# A small binder against the strand-rich face of ribosomal RNA methyltransferase E

## The surface the binder covers

The target is ribosomal RNA small subunit methyltransferase E from Desulfovibrionaceae, an enzyme that methylates 16S ribosomal RNA; the chain shown may be one domain of it. The binder covers a broad face made mostly of β-strands, where greasy side chains alternate with polar and charged ones, and it also reaches a neighbouring helical patch. Nothing here has been tested at the bench: the structures and the effects on binding are all computed.

Target sequence: MLVGNEARHMITVLRTETEQIVRLFDGNGQDGLFRVIQIAPKQVILEALELSHHQTSDLHVTLAIGWGKSKRRNYLFEKTVELRGNGIAFWDARRSQGHPPKKTKDAWREKCLQAAKQCGSPFVPTLSTLQNGIKGLIAYAADFDQCYLAWEATEVNESLKPSSFIRGKNLIVIGPEGGLEDEEAQKLIESDFKTVTLGDSILRWETAALYCLSIASLARQDSK

Starting binder: MINLGEGESTVVLPDDPDNPVVLHAERDGDILTITAYRENSDATFTPEELLEYIEKVAGLERVR

Predicted starting complex, target first:
Amino acid sequence: MLVGNEARHMITVLRTETEQIVRLFDGNGQDGLFRVIQIAPKQVILEALELSHHQTSDLHVTLAIGWGKSKRRNYLFEKTVELRGNGIAFWDARRSQGHPPKKTKDAWREKCLQAAKQCGSPFVPTLSTLQNGIKGLIAYAADFDQCYLAWEATEVNESLKPSSFIRGKNLIVIGPEGGLEDEEAQKLIESDFKTVTLGDSILRWETAALYCLSIASLARQDSK
Amino acid sequence: MINLGEGESTVVLPDDPDNPVVLHAERDGDILTITAYRENSDATFTPEELLEYIEKVAGLERVR
């Protein structure tokens, strides 16, 4: 009977510690309240109390940003989460400082998760890094329904507007801090990218990214 | 990212490049089971470690 009392005490202590309710979200619209049933040395068992599936807009926006050494990358992740951007791809531009890593970093995902918790969003963007310069970017773009290049060409360009986005997958290419080379822009135009301007000023890449995300956010509201 | 929907998902954490932690999540009905292990190891983890690992692959917030 002494053994039974000790086992019952241990079970009671574990149950007290395991009655905590937590919120979990997967960054892709699934969100729920769970009760922790058991925490064992290799395992956590939870019971779903409430589950929600948050619908995504069918207006998806991905930014393809020329790679650079930038202390502003966390800012980009933060604002992309806040403005419901669907993806970020870093591409290997001619004037990039350094090269994007071959695999995305876990610290990037962790920053997106932190930002989502702070703003109450159950979504985080898909993160990608692209290799092989402009060719890799063009290959990546094949998965998109509408592709834009943020560029001031000699030809007449329209400013990016909410009506520029379609229901579907929209890609916007932004060059690195050092700028996009004319040859790179020409290759994108030849691959059926449309050029757009971002207002009347030349913007640094982080401002350009925020601008695009903001216009896309407004487009989602107008297309409800 | 682990999948909170019905079924299974697996994510590898790059905490140790030679022998990383692997998280396996399985939801069967209302029960979600998350298992942590290192390949070729009998490693065990404290409750705090397990919750920290989960937070790296999902959003996790205490409610109460």
């Amino acid at each position: 009977m002494l053994v039974g009392n000790e086992a019952r005490h241990m079970i009671t202590v574990l149950r007290t510690e395991t009655e905590q309710i937590v919120r979990l979200f997967d960054g892709n619209g699934q969100d729920g309240l769970f009760r922790v049933i058991q925490i064992a040395p290799k395992q956590v068992i939870l019971e779903a109390l409430e589950l929600s599936h948050h619908q995504t807009s069918d207006l998806h926006v991905t930014l393809a940003i020329g790679w650079g050494k930038s202390k502003r990358r966390n800012y980009l992740f933060e604002k992309t989460v806040e403005l419901r951007g669907n993806g970020i791809a870093f591409w290997d531009a001619r004037r990039s400082q350094g090269h994007p890593p071959k695999k995305t970093k876990d610290a990037w995902r962790e920053k997106c998760l932190q930002a989502a918790k702070q703003c109450g969003s159950p979504f985080v963007p898909t993160l990608s890094t692209l290799q092989n310069g402009i060719k890799g970017l063009i290959a990546y773009a094949a998965d998109f329904d509408q592709c834009y290049l943020a560029w001031e060409a000699t030809e007449v360009n329209e400013s990016l507007k909410p009506s520029s986005f379609i229901r579907g997958k929209n890609l916007i290419v932004i060059g690195p801090e050092g700028g996009l080379e004319d040859e790179e822009a020409q290759k994108l135009i030849e691959s059926d990218f449309k050029t757009v301007t971002l207002g009347d000023s030349i913007l640094r890449w982080e401002t350009a990214a925020l601008y695009c995300l903001s216009i896309a956010s407004l487009a989602r509201q107008d297309s409800k | 990212m682990i999948n909170l929907g019905e079924g299974e998902s697996t994510v590898v954490l790059p905490d140790d490049p030679d022998n990383p932690v692997v998280l396996h999540a399985e939801r069967d009905g209302d029960i979600l089971t998350i298992t942590a292990y290192r390949e070729n190891s009998d490693a065990t983890f404290t409750p705090e470690e397990l919750l920290e690992y989960i937070e790296k692959v999902a959003g996790l917030e205490r409610v109460r």

The binder is a minibinder of 64 residues. Its strand from Ile31 to Ala36 pairs with the target strand around Val44 and Leu46, and its closing strand, from Gly59 to Val63, pairs with the target's Ile21 to Phe25. Between them, a helix starting at Pro47 lies over the target's sheet and reaches toward Arg109 and Lys117. Each step below is compared with the parent, the best design so far.

## The helix and the opening loop

The first step combines aspartate 42 to tyrosine with lysine 56 to phenylalanine. Asp42, in a loop, only grazes the target's Lys42; Lys56, on the helix, holds Arg109 through a backbone hydrogen bond. On this binder, the pair of edits is predicted to bind the target more loosely, so the parent stays. Phe56 keeps the backbone bond and now rests against the target's Asp106, while Val63 loses its contact with Arg23. A likely reason is that a greasy ring gains little from an acidic neighbour.

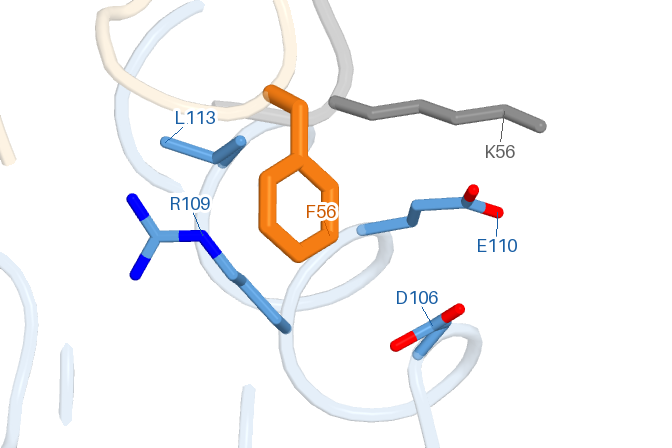
Close-up of lysine 56 to phenylalanine, with the old side chain in gray, the new one in orange and the target's Asp106, Arg109, Glu110 and Leu113 in blue. Dashes in these pictures mark polar contacts in a single prediction; the discussion ignores those that don't recur across predictions.

The next step joins asparagine 3 to glutamine with isoleucine 34 to phenylalanine. Asn3 lightly meets the target's Asp26 and Gln30; Ile34, in the central strand, pairs backbone to backbone with Val44. According to the structural model, the two edits together increase binding to the target, and both are carried forward. Phe34 keeps the pairing and adds contact with the target's Leu46, whereas Gln3 still does little. The larger hydrophobic surface at 34 probably helps, though the edits are not separated.

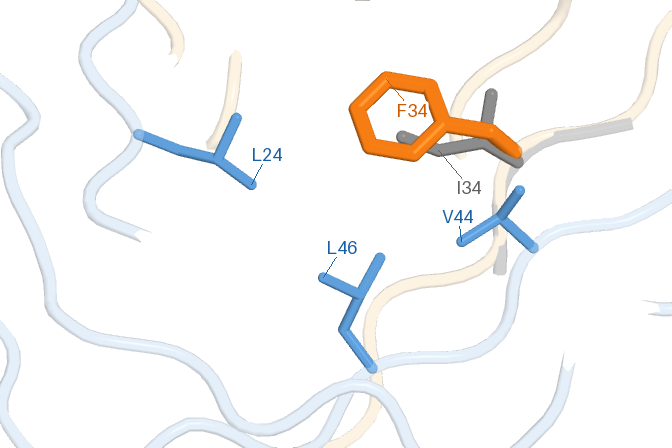
Close-up of isoleucine 34 to phenylalanine, with the target's Leu24, Val44 and Leu46.

Four edits follow: methionine 1 to valine, leucine 4 to tyrosine, alanine 43 to tyrosine and leucine 50 to valine. In the parent, Met1 lies on the target's Arg109, Leu4 covers Leu24, Phe25 and Asp26, Ala43 is only near Lys42, and Leu50 covers Lys42 and Val44. Bearing these substitutions, the binder is predicted to bind the target less strongly, and the parent is kept. Val1 loses its hold. Tyr4 gains Gln30 and a side-chain hydrogen bond to the backbone of Phe25, but Leu4's backbone bond to Asp26 is gone. Val50 keeps both its contacts. The shorter side chain at position 1 may explain part of the loss.

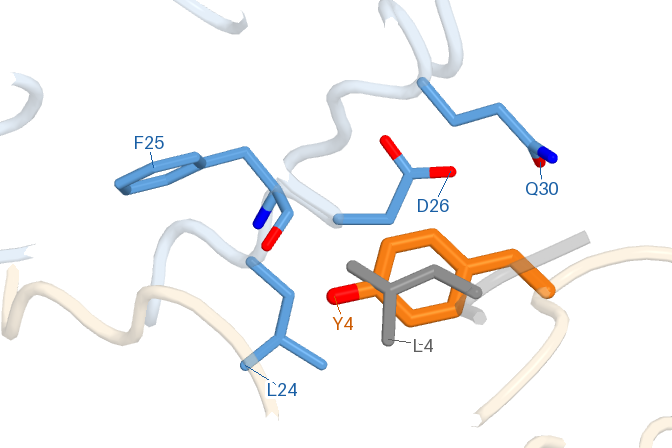
Close-up of leucine 4 to tyrosine, with the target's Leu24, Phe25, Asp26 and Gln30.

Next come leucine 4 to glutamine and isoleucine 54 to phenylalanine. Leu4 sits on the target's Leu24, Phe25 and Asp26; Ile54, on the helix, touches Val44. The model expects this pair to render the binder far less sticky toward the target, and neither edit is kept. Both new side chains lose steady contact, and Ile2 shifts onto the target's Gln30, Asp31 and Phe34. Polar glutamine is probably a poor substitute for leucine beside Leu24 and Phe25, but the share owed to Phe54 is unknown.

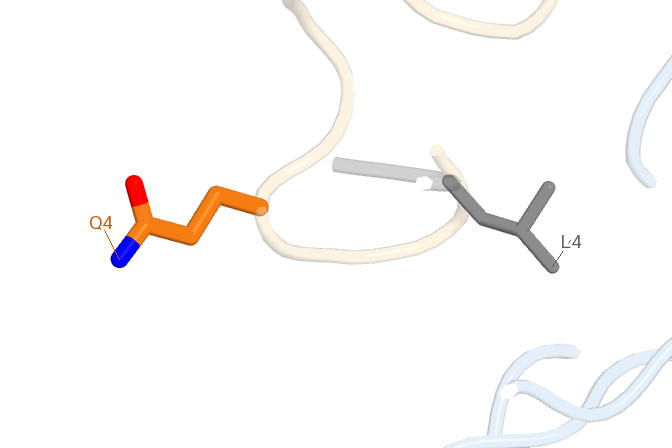
Close-up of leucine 4 to glutamine, with the old binder laid onto the new pose and no target residue close enough to be drawn.

## The central strand, the helix start and the closing strand

This step makes four edits: threonine 35 to leucine, proline 47 to tyrosine, alanine 58 to valine and valine 63 to tyrosine. Thr35 hydrogen-bonds to the target's Gln43, Pro47 rests on Ile39, Ala58 lies loosely near Phe25 and Leu113, and Val63 pairs with Ile21 while touching Arg23. Together the edits appear beneficial to binding in the prediction, and all four enter the parent. Leu35 trades Gln43 for Lys42. Tyr47 spreads over Glu17, Gln20, Val36, Ile39 and Val44 and hydrogen-bonds to Gln20. Val58 reaches Asp26, and Tyr63 adds Leu33. The two tyrosines plausibly help by offering more surface, but no edit is isolated.

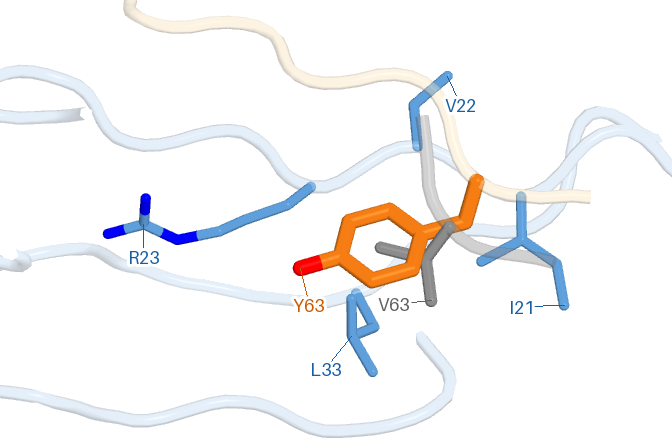
Close-up of valine 63 to tyrosine, with the target's Ile21, Val22, Arg23 and Leu33.

Glutamine 3 to lysine is now paired with tyrosine 63 to arginine. Gln3 has only a faint contact with Asp26; Tyr63 covers the target's Ile21, Arg23 and Leu33. The double variant is predicted to bind the target much like the parent, which therefore stays. Arg63 keeps the strand pairing and all three side-chain contacts, although it places a positive charge near Arg23. The long arginine chain perhaps makes up for that repulsion.

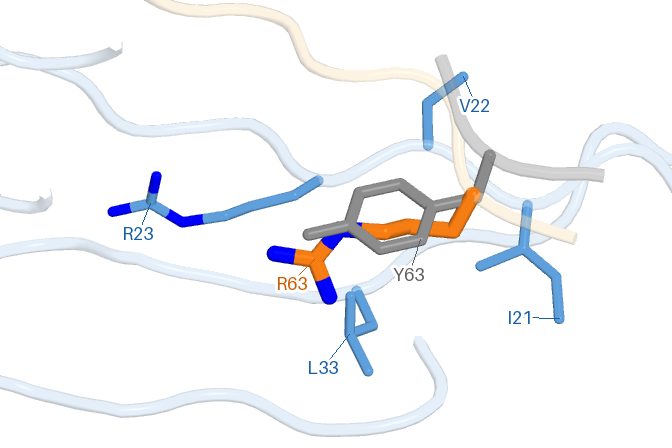
Close-up of tyrosine 63 to arginine, with the target's Ile21, Val22, Arg23 and Leu33.

Leucine 32 to serine and aspartate 42 to valine come next. Leu32 presses on the target's Phe34 and Leu46 and pairs with Leu46 through the backbone; Asp42 merely brushes Lys42. According to the structural model, this combination sharply decreases binding to the target, and the parent is unchanged. The variant cannot be placed reliably, so its new contacts are unknown. Small, polar serine would leave Phe34 and Leu46 poorly covered, which is a likely cause.

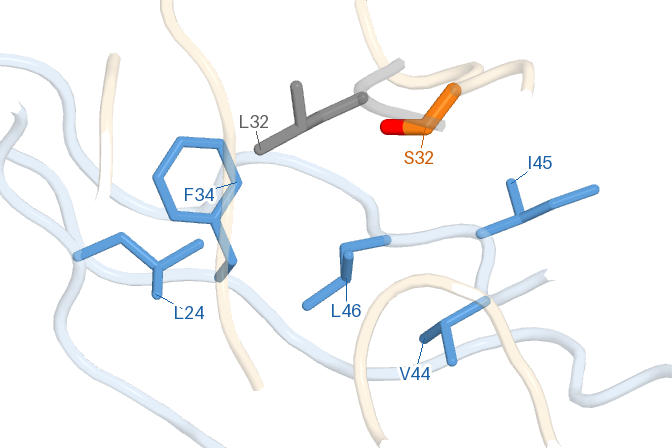
Close-up of leucine 32 to serine, with the variant laid onto the earlier design's pose and the target's Leu24, Phe34, Val44, Ile45 and Leu46.

The following step changes leucine 35 to lysine, tyrosine 47 to valine, glutamate 55 to aspartate and leucine 60 to glycine. Leu35 lies on the target's Lys42, Tyr47 on its five-residue patch, and Leu60 on Leu24, while Glu55 forms a salt bridge with Lys117. Bearing these edits, the binder is predicted to bind the target much less strongly, and none is adopted. Val47 retains only Ile39, Asp55 loses the salt bridge, and Lys35 and Gly60 make only weak contact. The shared theme is probably lost side-chain reach, with no single edit to blame.

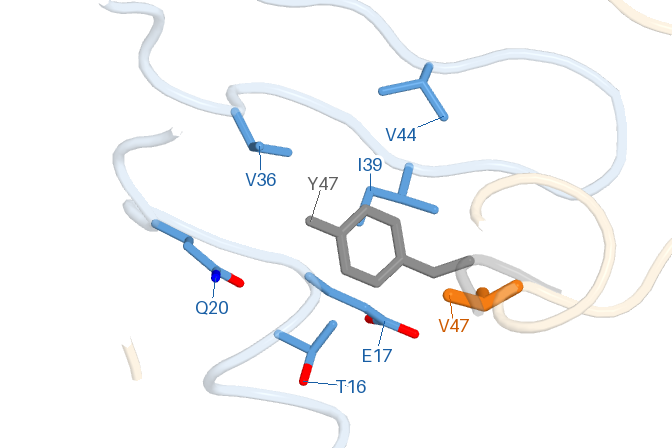
Close-up of tyrosine 47 to valine, with the target's Thr16, Glu17, Gln20, Val36, Ile39 and Val44.

## The turn into the closing strand

Here valine 57 becomes isoleucine, valine 58 alanine, glycine 59 proline and tyrosine 63 arginine. Val57 holds the target's Arg109 through its backbone, Val58 touches Asp26, Gly59 pairs with Phe25, and Tyr63 lies over Ile21, Arg23 and Leu33. The model predicts a binder far less sticky toward the target, so the parent remains. Ile57 loses the bond to Arg109, Ala58 loses Asp26, and Arg63 keeps only Ile21. Pro59 still pairs with Phe25 and even gains Leu113. Proline's rigidity may disturb the turn, but the contacts do not settle which edit matters most.

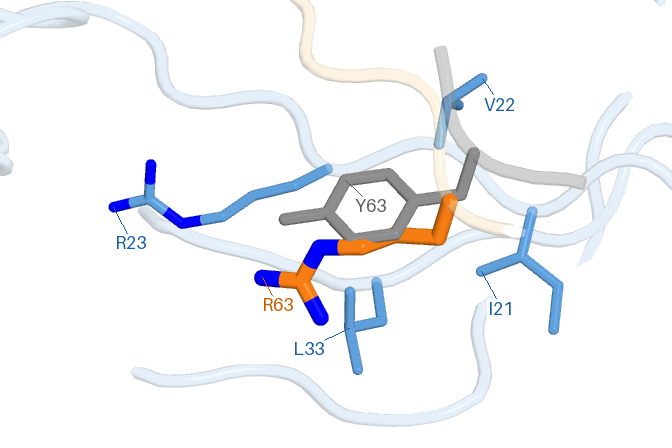
Close-up of tyrosine 63 to arginine, with the target's Ile21, Val22, Arg23 and Leu33.

Another four edits are arginine 27 to leucine, isoleucine 54 to tyrosine, valine 57 to aspartate and glycine 59 to glutamate. The binder's Arg27 is loosely near the target's Gln30 and Leu51, and Ile54 near Leu24; Val57 and Gly59 make their backbone bonds to Arg109 and Phe25. This set appears strongly detrimental to binding in the prediction, and the parent holds. No dependable pose shows what replaces the old contacts. Glutamate's bulk and charge beside Phe25 could contribute.

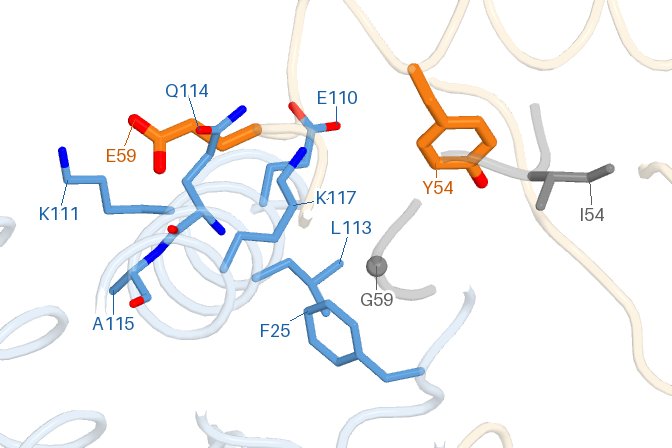
Close-up of isoleucine 54 to tyrosine and glycine 59 to glutamate, with the variant laid onto the earlier design's pose and the target's Phe25, Glu110, Lys111, Leu113, Gln114, Ala115 and Lys117.

## The helix face and the loop before the central strand

Isoleucine 2 to asparagine and leucine 51 to phenylalanine form the next step. Ile2 just reaches the target's Asp26, and Leu51 just reaches Gln20. On this binder, the two edits are predicted to bind the target more loosely, and they are dropped. Phe51 gains Val44, but Tyr47 loses both Val44 and Val36, and Leu4 loses its backbone bond to Asp26. The larger ring at 51 perhaps competes with Tyr47 for the same greasy spot.

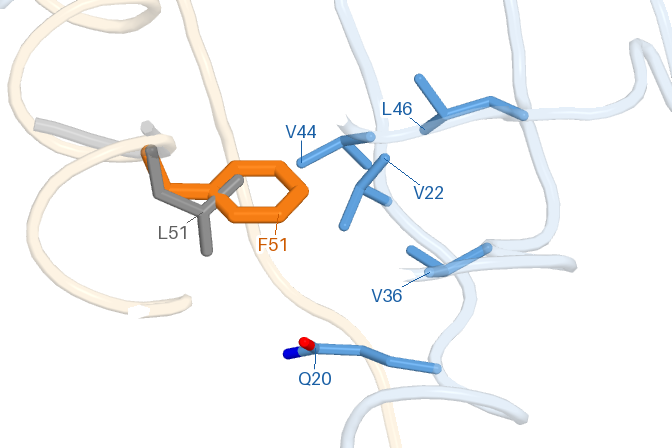
Close-up of leucine 51 to phenylalanine, with the target's Gln20, Val22, Val36, Val44 and Leu46.

Aspartate 30 to isoleucine is tried with alanine 43 to glutamine. Asp30 pairs with the target's Ala48 through the backbone and also rests against it; Ala43 has a marginal contact with Lys42. According to the structural model, the pair greatly decreases binding to the target, leaving the parent in place. The model gives no trustworthy arrangement for the variant. Since Asp30's bond is made by its backbone, the contacts alone do not explain so large a loss.

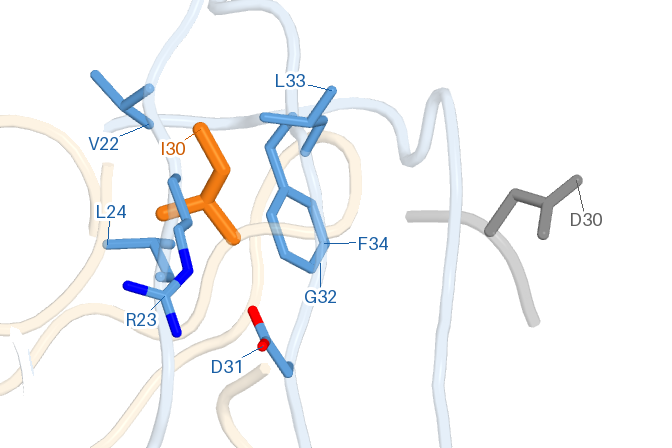
Close-up of aspartate 30 to isoleucine, with the variant laid onto the earlier design's pose and the target's Val22, Arg23, Leu24, Asp31, Gly32, Leu33 and Phe34.

The next combination is aspartate 30 to tyrosine, tyrosine 47 to threonine, lysine 56 to arginine and valine 57 to tyrosine. Asp30 holds Ala48, Tyr47 covers its wide patch and bonds to Gln20, Lys56 lies near Glu110 and Leu113, and Val57 holds Arg109. Bearing all four, the binder is predicted to bind the target far less strongly, and the parent is retained. Its pose is too uncertain to read. Threonine is too small to cover what Tyr47 covers, a probable part of the loss.

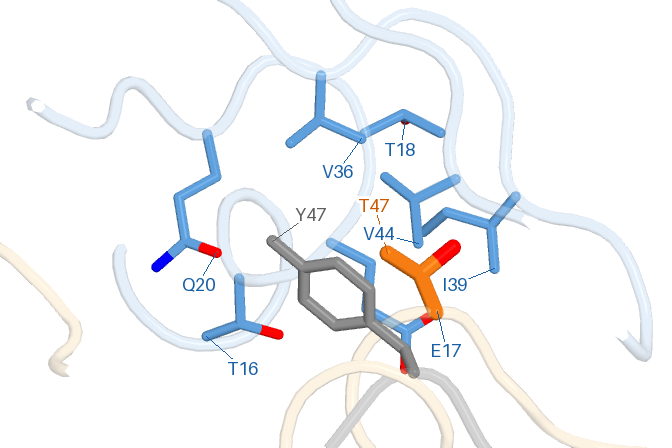
Close-up of tyrosine 47 to threonine, with the variant laid onto the earlier design's pose and the target's Glu17, Thr16, Thr18, Gln20, Val36, Ile39 and Val44.

## From the outer loop back to the central strand

Proline 14 to tyrosine, threonine 33 to tryptophan, valine 57 to aspartate and valine 58 to leucine are made together. Pro14 touches the target's Asp106, Thr33 lies lightly along Gln43, Val44 and Ile45, Val57 bonds to Arg109, and Val58 meets Asp26. The model expects a binder much less sticky toward the target, and the parent stands. Again the variant's position is unclear. Tryptophan is far bulkier than threonine and may not fit in the paired strand.

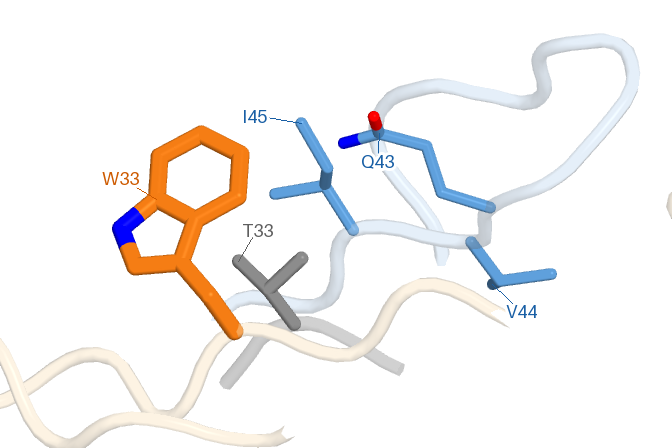
Close-up of threonine 33 to tryptophan, with the variant laid onto the earlier design's pose and the target's Gln43, Val44 and Ile45.

A further step takes leucine 4 to isoleucine, alanine 36 to tryptophan, phenylalanine 45 to isoleucine and leucine 50 to isoleucine. Leu4 covers Leu24, Phe25 and Asp26; Ala36 and Phe45 pair through the backbone with Lys42 and Pro41; Leu50 covers Lys42, Gln43 and Val44. These edits appear detrimental to binding in the prediction, and the parent is not replaced. Ile4 and Trp36 both gain contacts, yet Ile50 loses its steady ones and Ile45 its backbone bond. The gains apparently do not repay those losses.

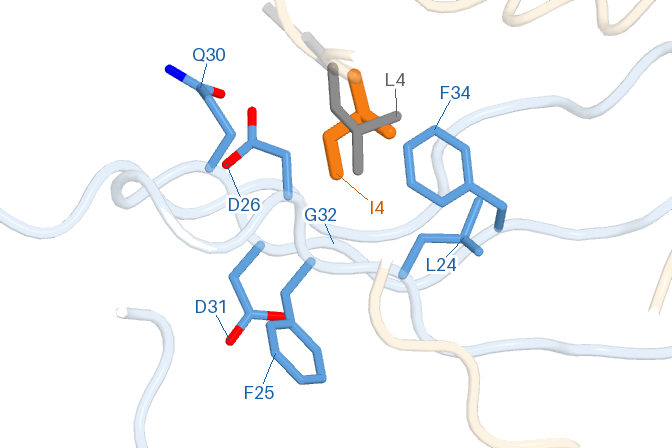
Close-up of leucine 4 to isoleucine, with the target's Leu24, Phe25, Asp26, Gln30, Asp31, Gly32 and Phe34.

## The resulting design

The best design is the parent that has stood since the four-edit step at positions 35, 47, 58 and 63. It also carries Gln3 and Phe34, and its predicted binding is far better than that of the starting binder.

Best binder: MIQLGEGESTVVLPDDPDNPVVLHAERDGDILTFLAYRENSDATFTYEELLEYIEKVVGLERYR

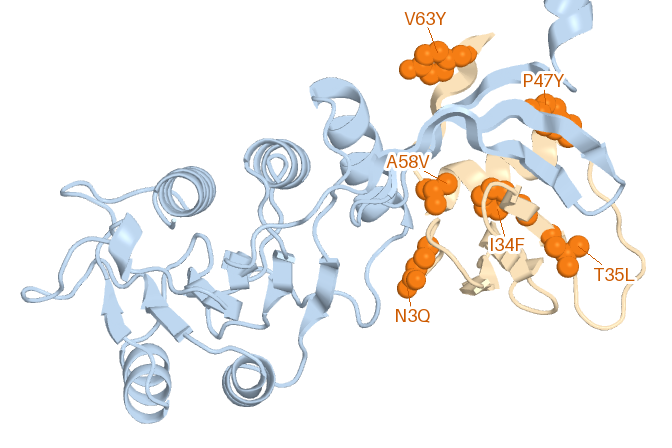
The whole final complex, with the target in pale blue, the binder in pale orange and the side chains that differ from the start as orange spheres.

## What this target wants from a binder

The predictions favor two strands that pair with the target's sheet, with hydrophobic side chains between them and the greasy patches. Leu32 and Phe34 suit Phe34, Leu46 and Leu24 of the target, and the only polar replacement tried here, serine 32, belongs to a heavy loss. Leucine also seems the safest choice at position 4: tyrosine, glutamine and isoleucine all appear in weaker variants, though never alone. Leu50 follows the same pattern with valine and isoleucine.

At position 47, a large side chain that can also hydrogen-bond looks best. Tyrosine arrives with a gain, while valine and threonine appear only in large losses. Position 63 is more forgiving, since arginine can replace tyrosine without a predicted cost in one pairing. Glu55 is worth keeping for its salt bridge with Lys117, which the shorter aspartate does not hold.

Asp30, Val57 and Gly59 meet the target mainly through their backbones, and every variant that changes them is predicted to be far weaker. Those edits always come in company, so caution is advised rather than a firm rule. Finally, added contacts are no guarantee: tryptophan 36 gains several in a variant that is still predicted to bind less well.